Nanobody design against a Hymenobacter DUF4296 domain-containing protein

An aspartate on a helix, met by arginines from the starting nanobody, is the most distinctive residue of this site on the DUF4296 domain-containing protein from Hymenobacter. All structures and binding changes here come from a computational assessment of predicted interfaces, not from measurement.

Target sequence: MPPQKLLSKPDFARLLIELHLMESRVDAARLSRDSSVALFEQVKDSLLRSHQTTDSAFQQTYRYYSIHGKDLQEVYDVVIDSLNLRGVRLQGKSPKPAAPRSAPEHLL

Starting nanobody: EVQLVESGGGLVKPGGSLRLSCAASGFTLSDRRLFWFRQAPGKEREFVSAILSPFYTEYADSVKGRFTISRDNAKNSLYLQMNSLRAEDTAVYYCVTRETKDGQTTYYWGQGTLVTVSS

The two are predicted to dock like this:
């Protein structure tokens, strides 16, 4: 019955996105190192519960996709793209990519 | 060569609906990052929606629940269904894709299609 413990790729990606986003917000709060660690651990526990999973299932899922390296890379590529889209939207002006050389003429 | 052509824009009243289409040529849409961005007059470009993989889509908070991104791989086309339109949705909408080749990432943009939401 091991497959019942693993998160699907969509569920794992969603959880990772939320974890990394919350880690970034904790870091931006300019707390002491000890306070940041304590706060993040509370947020992590809350996120795992809200996704109806456990730390054990999360760790097993991470290890499973790590053994099949293509799967973990595929998931993290999505996670990184989602975080970048959220960062650009939340920060407004950033990042400002160089104009693509082949961009259509109506690009900024 | 990579080309994206948007269509389906127009004038619509608040509360109305539009469906944008994006025909892709010079590449296959499958397994590509696919995006919709928009730009209102006098504003910076704004993320609207993305297909980041076959298993994950993303929406800007301002359009969640009203807009739906989809694709048809057989027609090599990307779509944006826009419902419950508001005046603030008025913008030029762009279809965008990303290519990573030899460690280089290039974004390709369509010409855009104008959506005007006005009474």

Numbering is sequential along each chain and follows no antibody scheme. At the start, binder R33 (CDR1) and R98 (CDR3) form salt bridges with that aspartate, target D81. From CDR2, L52, F55 and Y56 lie against the target's helices, and E58 pairs with target R86. Binder F35 (CDR1) and F47 (framework) cover target L85. Each round mutates the reference, meaning the best binder so far, and is compared with it.

1. R98A removes the CDR3 arginine that pairs with target D81. The result is a predicted loss, and the starting design remains the reference. The variant cannot be placed reliably on the target, so the missing charge pair is only a likely explanation.

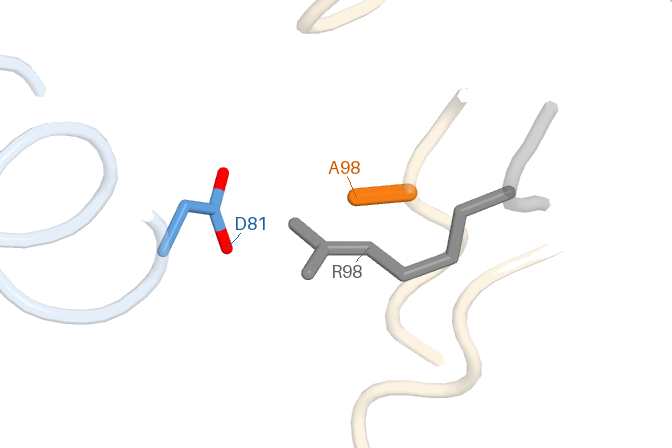
R98A near target D81, with the old side chain gray, the new one orange and target residues blue. Each close-up shows one of several predicted models, with close polar atoms joined by dashes; the text goes by what most predictions agree on, which may be fewer bonds.

2. E58V and R98K come together. Binder E58 hydrogen-bonds to target S82 and pairs with target R86, while binder R98 meets target D81. The variant scores far below the reference and is dropped. No trustworthy pose emerges. Valine cannot make the glutamate's polar bonds, whereas lysine keeps the arginine's charge, but this round does not separate their effects.

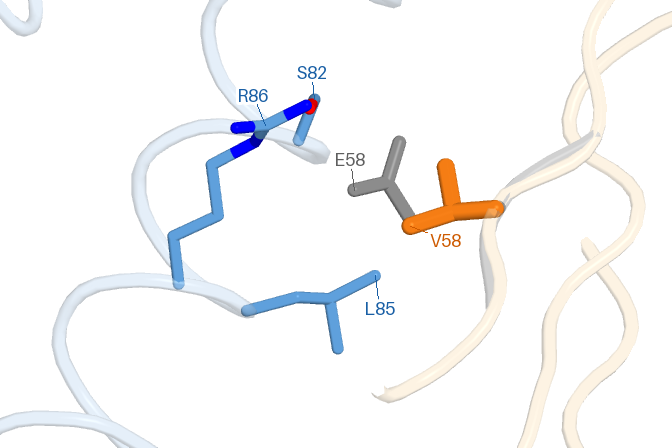
E58V laid onto the earlier design's pose, with target S82, L85 and R86.

3. R33Y replaces the CDR1 partner of target D81, and E58D shortens the acid that reaches target S82 and R86. A large predicted loss follows, and neither is kept. The binding geometry is uncertain. Tyrosine lacks the positive charge and aspartate has less reach, so either or both could be responsible.

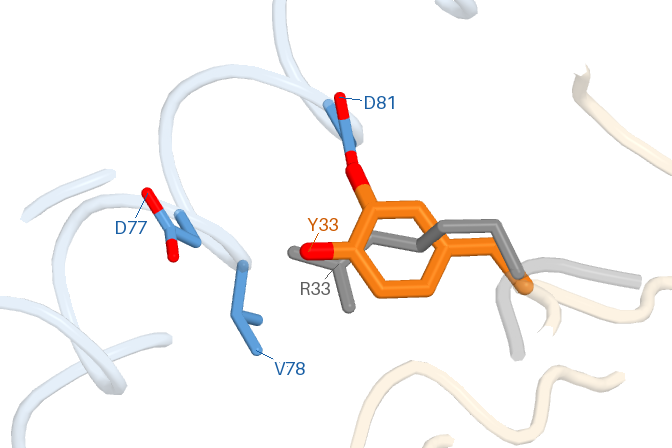
R33Y with target D77, V78 and D81.

4. R33K changes the same partner of target D81, while Y108M alters a CDR3 residue with no lasting target contact. The pair scores above the starting design and becomes the reference. In a shifted pose, binder K33 keeps the salt bridge, rests against target D81 and hydrogen-bonds to the backbone of target D77. Binder M108 still makes no consistent contact. Lysine may fit this acidic patch better, although neither mutation is tested alone.

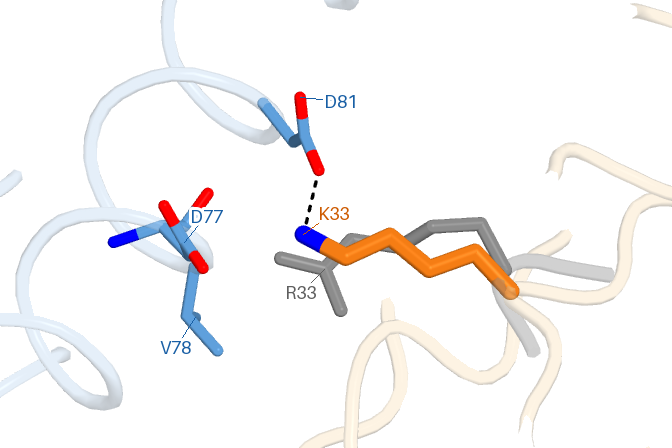
R33K with target D77, V78 and D81.

5. R98K, now alone, exchanges one basic partner of target D81 for another. It scores about level with the reference, so arginine stays. The lysine keeps the salt bridge, while the pose moves and binder L52 loses touch with target L85. Charge seems to be the main requirement here. That points toward E58V as the problem in round 2, though the background differs.

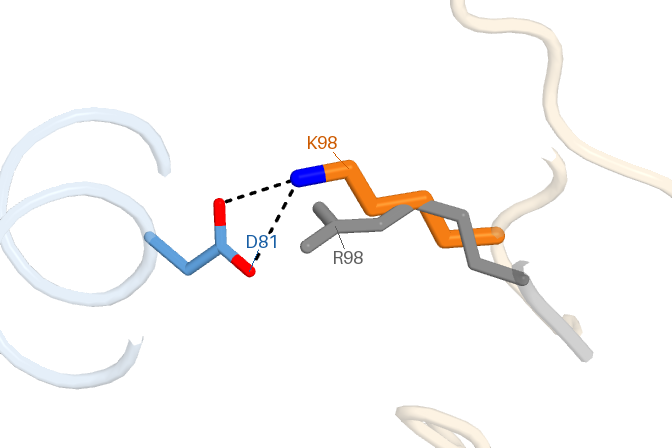
R98K beside target D81.

6. L52Y and Y56D both alter CDR2. Binder L52 sits against target V78, D81, S82 and L85, and binder Y56 covers target P10, A13, R14, I17 and V78. The predicted loss is large, and the reference stands. The model finds no dependable pose. Tyrosine may crowd the leucine's space, and aspartate may leave a largely nonpolar patch uncovered, but their shares are unknown.

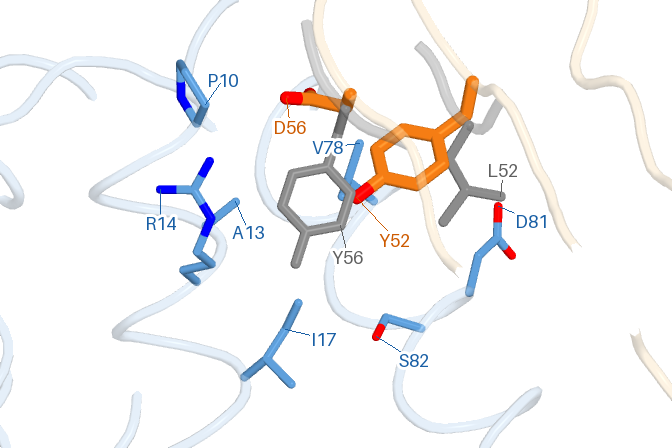
L52Y and Y56D laid onto the earlier design's pose, with target P10, A13, R14, I17, V78, D81 and S82.

7. R98H puts histidine in place of the arginine paired with target D81. It scores below the reference and is set aside. The binder shifts, and the histidine holds no stable contact with the target. Being shorter and mostly uncharged at neutral pH, it probably cannot supply the salt bridge that arginine and lysine both make.

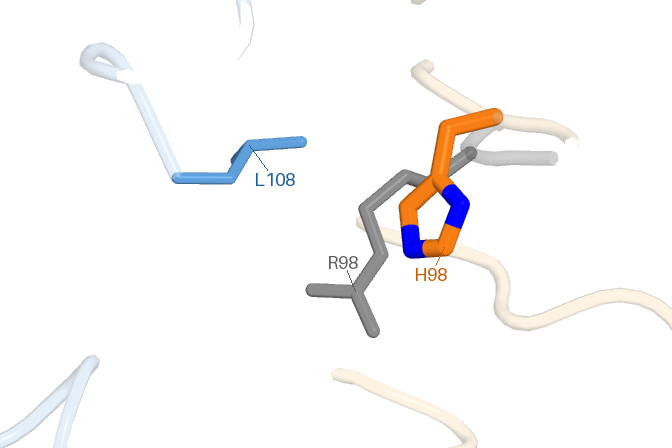
R98H with target L108, the old binder laid onto the new pose.

8. F55W enlarges the CDR2 ring that lies against target K9, P10, E74, V75 and V78. This brings a predicted gain and is carried forward. Tryptophan keeps those neighbours and also reaches target A13, although the pose adjusts and binder L52 comes away from target L85. The broader ring likely buries more of the surface where the target's helices meet.

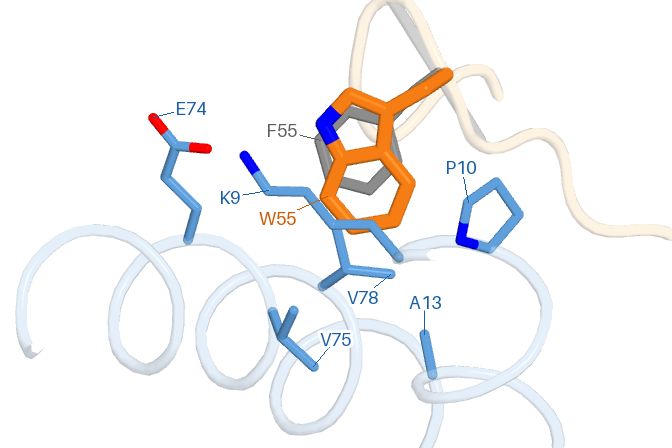
F55W with target K9, P10, A13, E74, V75 and V78, the old binder laid onto the new pose.

9. R98G removes the CDR3 side chain that bridges to target D81. The variant scores below the reference, which keeps its arginine. The pose changes, and glycine makes no persistent contact. Added loop flexibility could contribute, but the simplest reading is that glycine, alanine and histidine all lack a dependable positive charge.

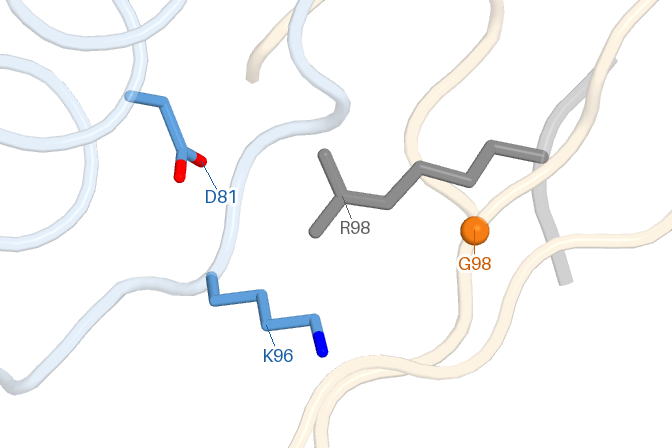
R98G with target D81 and K96.

10. S53R puts a long basic side chain where a CDR2 serine only grazes target V78. Predicted binding is essentially unchanged, and the mutation is not kept. The arginine lies against target E74 and V78 and forms salt bridges with target E74 and D77. As the pose shifts, however, binder L52 loses target S82 and binder W55 loses target A13. The new charge pairs may simply be offset by poorer packing next door.

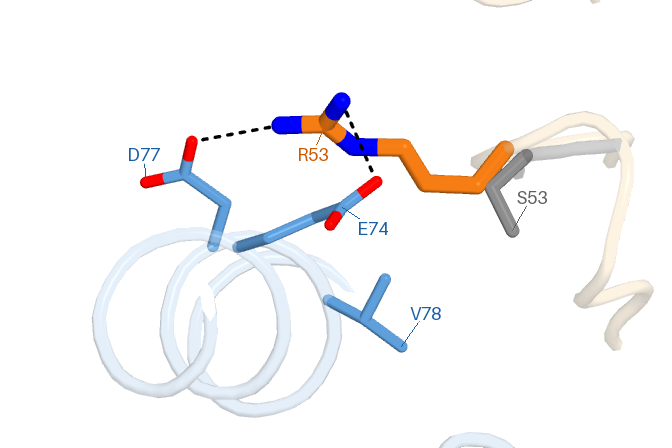
S53R with target E74, D77 and V78.

11. W55R replaces the ring covering target K9, P10, A13, E74, V75 and V78 with a flexible, charged side chain. The design falls far below the reference, and tryptophan stays. Its placement on the target is unresolved. Although target E74 offers an opposite charge, the proline, alanine and valines around it probably call for a broad nonpolar face.

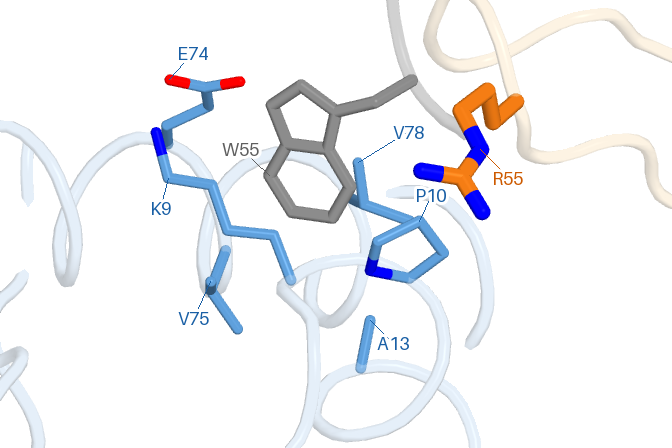
W55R with target K9, P10, A13, E74, V75 and V78.

12. T105K changes a CDR3 threonine that just brushes target S102. The outcome is a predicted gain, making this the new reference. The pose shifts, and the lysine makes only glancing contact with target D81, too little to explain the result. Extra positive charge near the acidic patch may help, as may the altered seating of the binder.

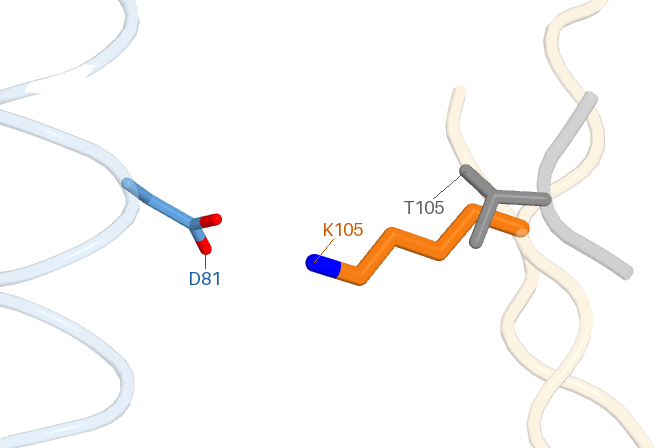
T105K near target D81.

13. W55V shrinks the residue that covers target K9, P10, A13, E74, V75 and V78 and now also hydrogen-bonds to target E74. It produces a large predicted loss and is discarded. In the shifted pose, valine touches only target P10, while binder K33 gains a hydrogen bond to the backbone of target D77. Nonpolar character alone appears insufficient: phenylalanine, tryptophan, arginine and valine together suggest a need for a large aromatic surface.

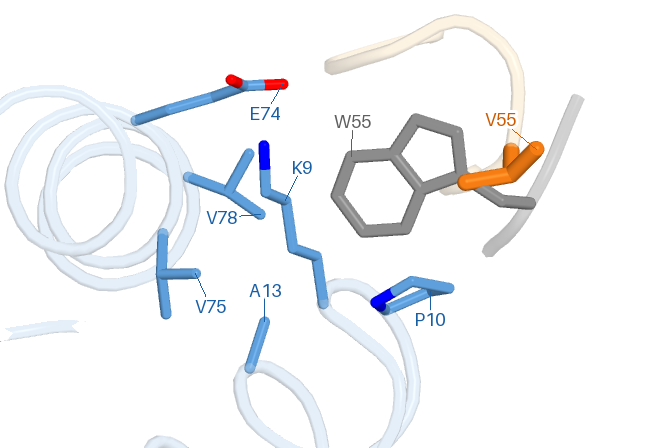
W55V with target K9, P10, A13, E74, V75 and V78.

14. K33N neutralizes the lysine that by now pairs with target D77 and D81, and A50K adds a lysine in CDR2 where alanine lightly touches target L85. Together they score far below the reference, and neither is retained. No reliable pose is available. Asparagine cannot form the salt bridges, and the new lysine may intrude on the nonpolar packing around target L85, so both are plausible causes.

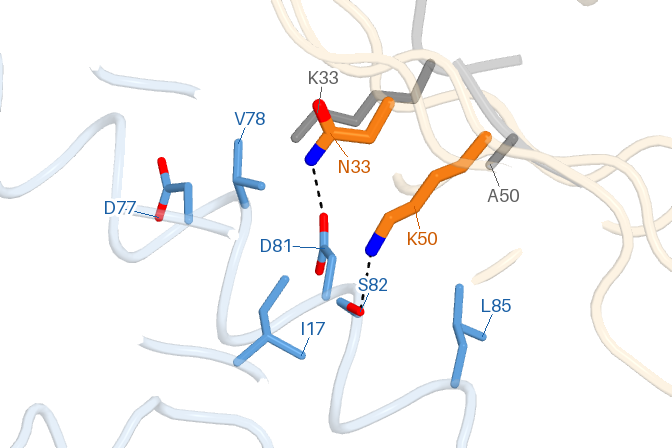
K33N and A50K with target I17, D77, V78, D81, S82 and L85.

15. E58L swaps the glutamate bonded to target S82 and R86 for a nonpolar residue of similar size. A predicted loss leaves the reference in place. The pose shifts and leucine settles against target S82 and L85, without the hydrogen bond or salt bridge. Packing apparently does not repay those polar bonds, which also fits the result with valine in round 2.

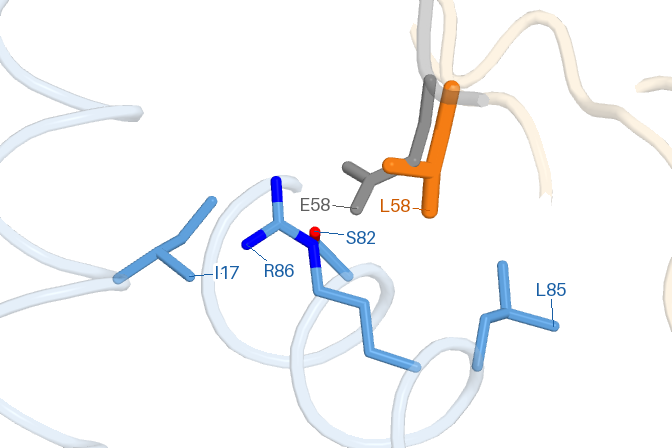
E58L with target I17, S82, L85 and R86.

16. Q104I changes a CDR3 glutamine that has no regular contact with the target. The variant scores about the same as the reference and is not adopted. The pose moves, but isoleucine likewise finds no lasting partner, suggesting that this side chain contributes little to the interface.

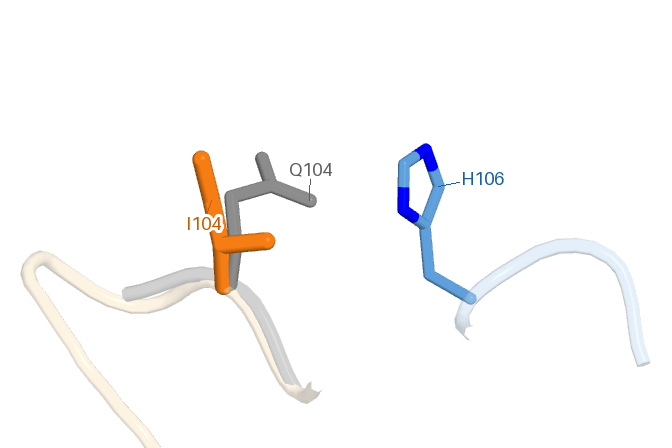
Q104I with target H106, the old binder laid onto the new pose.

The best design overall is the reference from round 12. It carries R33K, F55W, T105K and Y108M, and shows a large predicted gain over the start, with a confidently modelled interface.

Final nanobody: EVQLVESGGGLVKPGGSLRLSCAASGFTLSDRKLFWFRQAPGKEREFVSAILSPWYTEYADSVKGRFTISRDNAKNSLYLQMNSLRAEDTAVYYCVTRETKDGQKTYMWGQGTLVTVSS

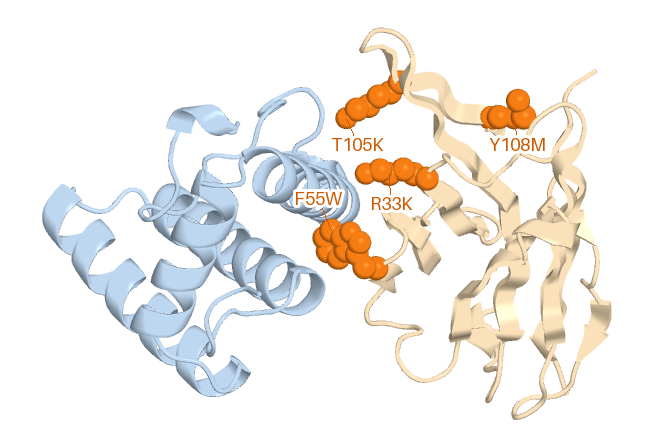
The whole final complex, with the target pale blue, the binder pale orange and side chains that differ from the start as orange spheres.

The predictions favor a binder that combines aromatic packing with matched charges. Binder position 55 does best with a large aromatic residue, tryptophan above phenylalanine, spanning the surface from target P10 and A13 to target V75 and V78. The acidic patch favors positive side chains: lysine at binder 33, facing target D77 and D81, and arginine or lysine at binder 98, facing target D81. Lysine at binder 105 is also favored, for less clear reasons. Glutamate at binder 58 suits target S82 and R86.

Binder L52 and Y56 complete the packing around target V78, though they are only tested together, and binder F35 and F47 cover target L85 but are never varied. The predictions argue against valine or arginine at binder 55, uncharged residues at 98 and nonpolar ones at 58. Both paired mutations that remove the charge at binder 33 also fare badly. Additional salt bridges, as at binder 53, may bring no predicted gain when they cost existing packing.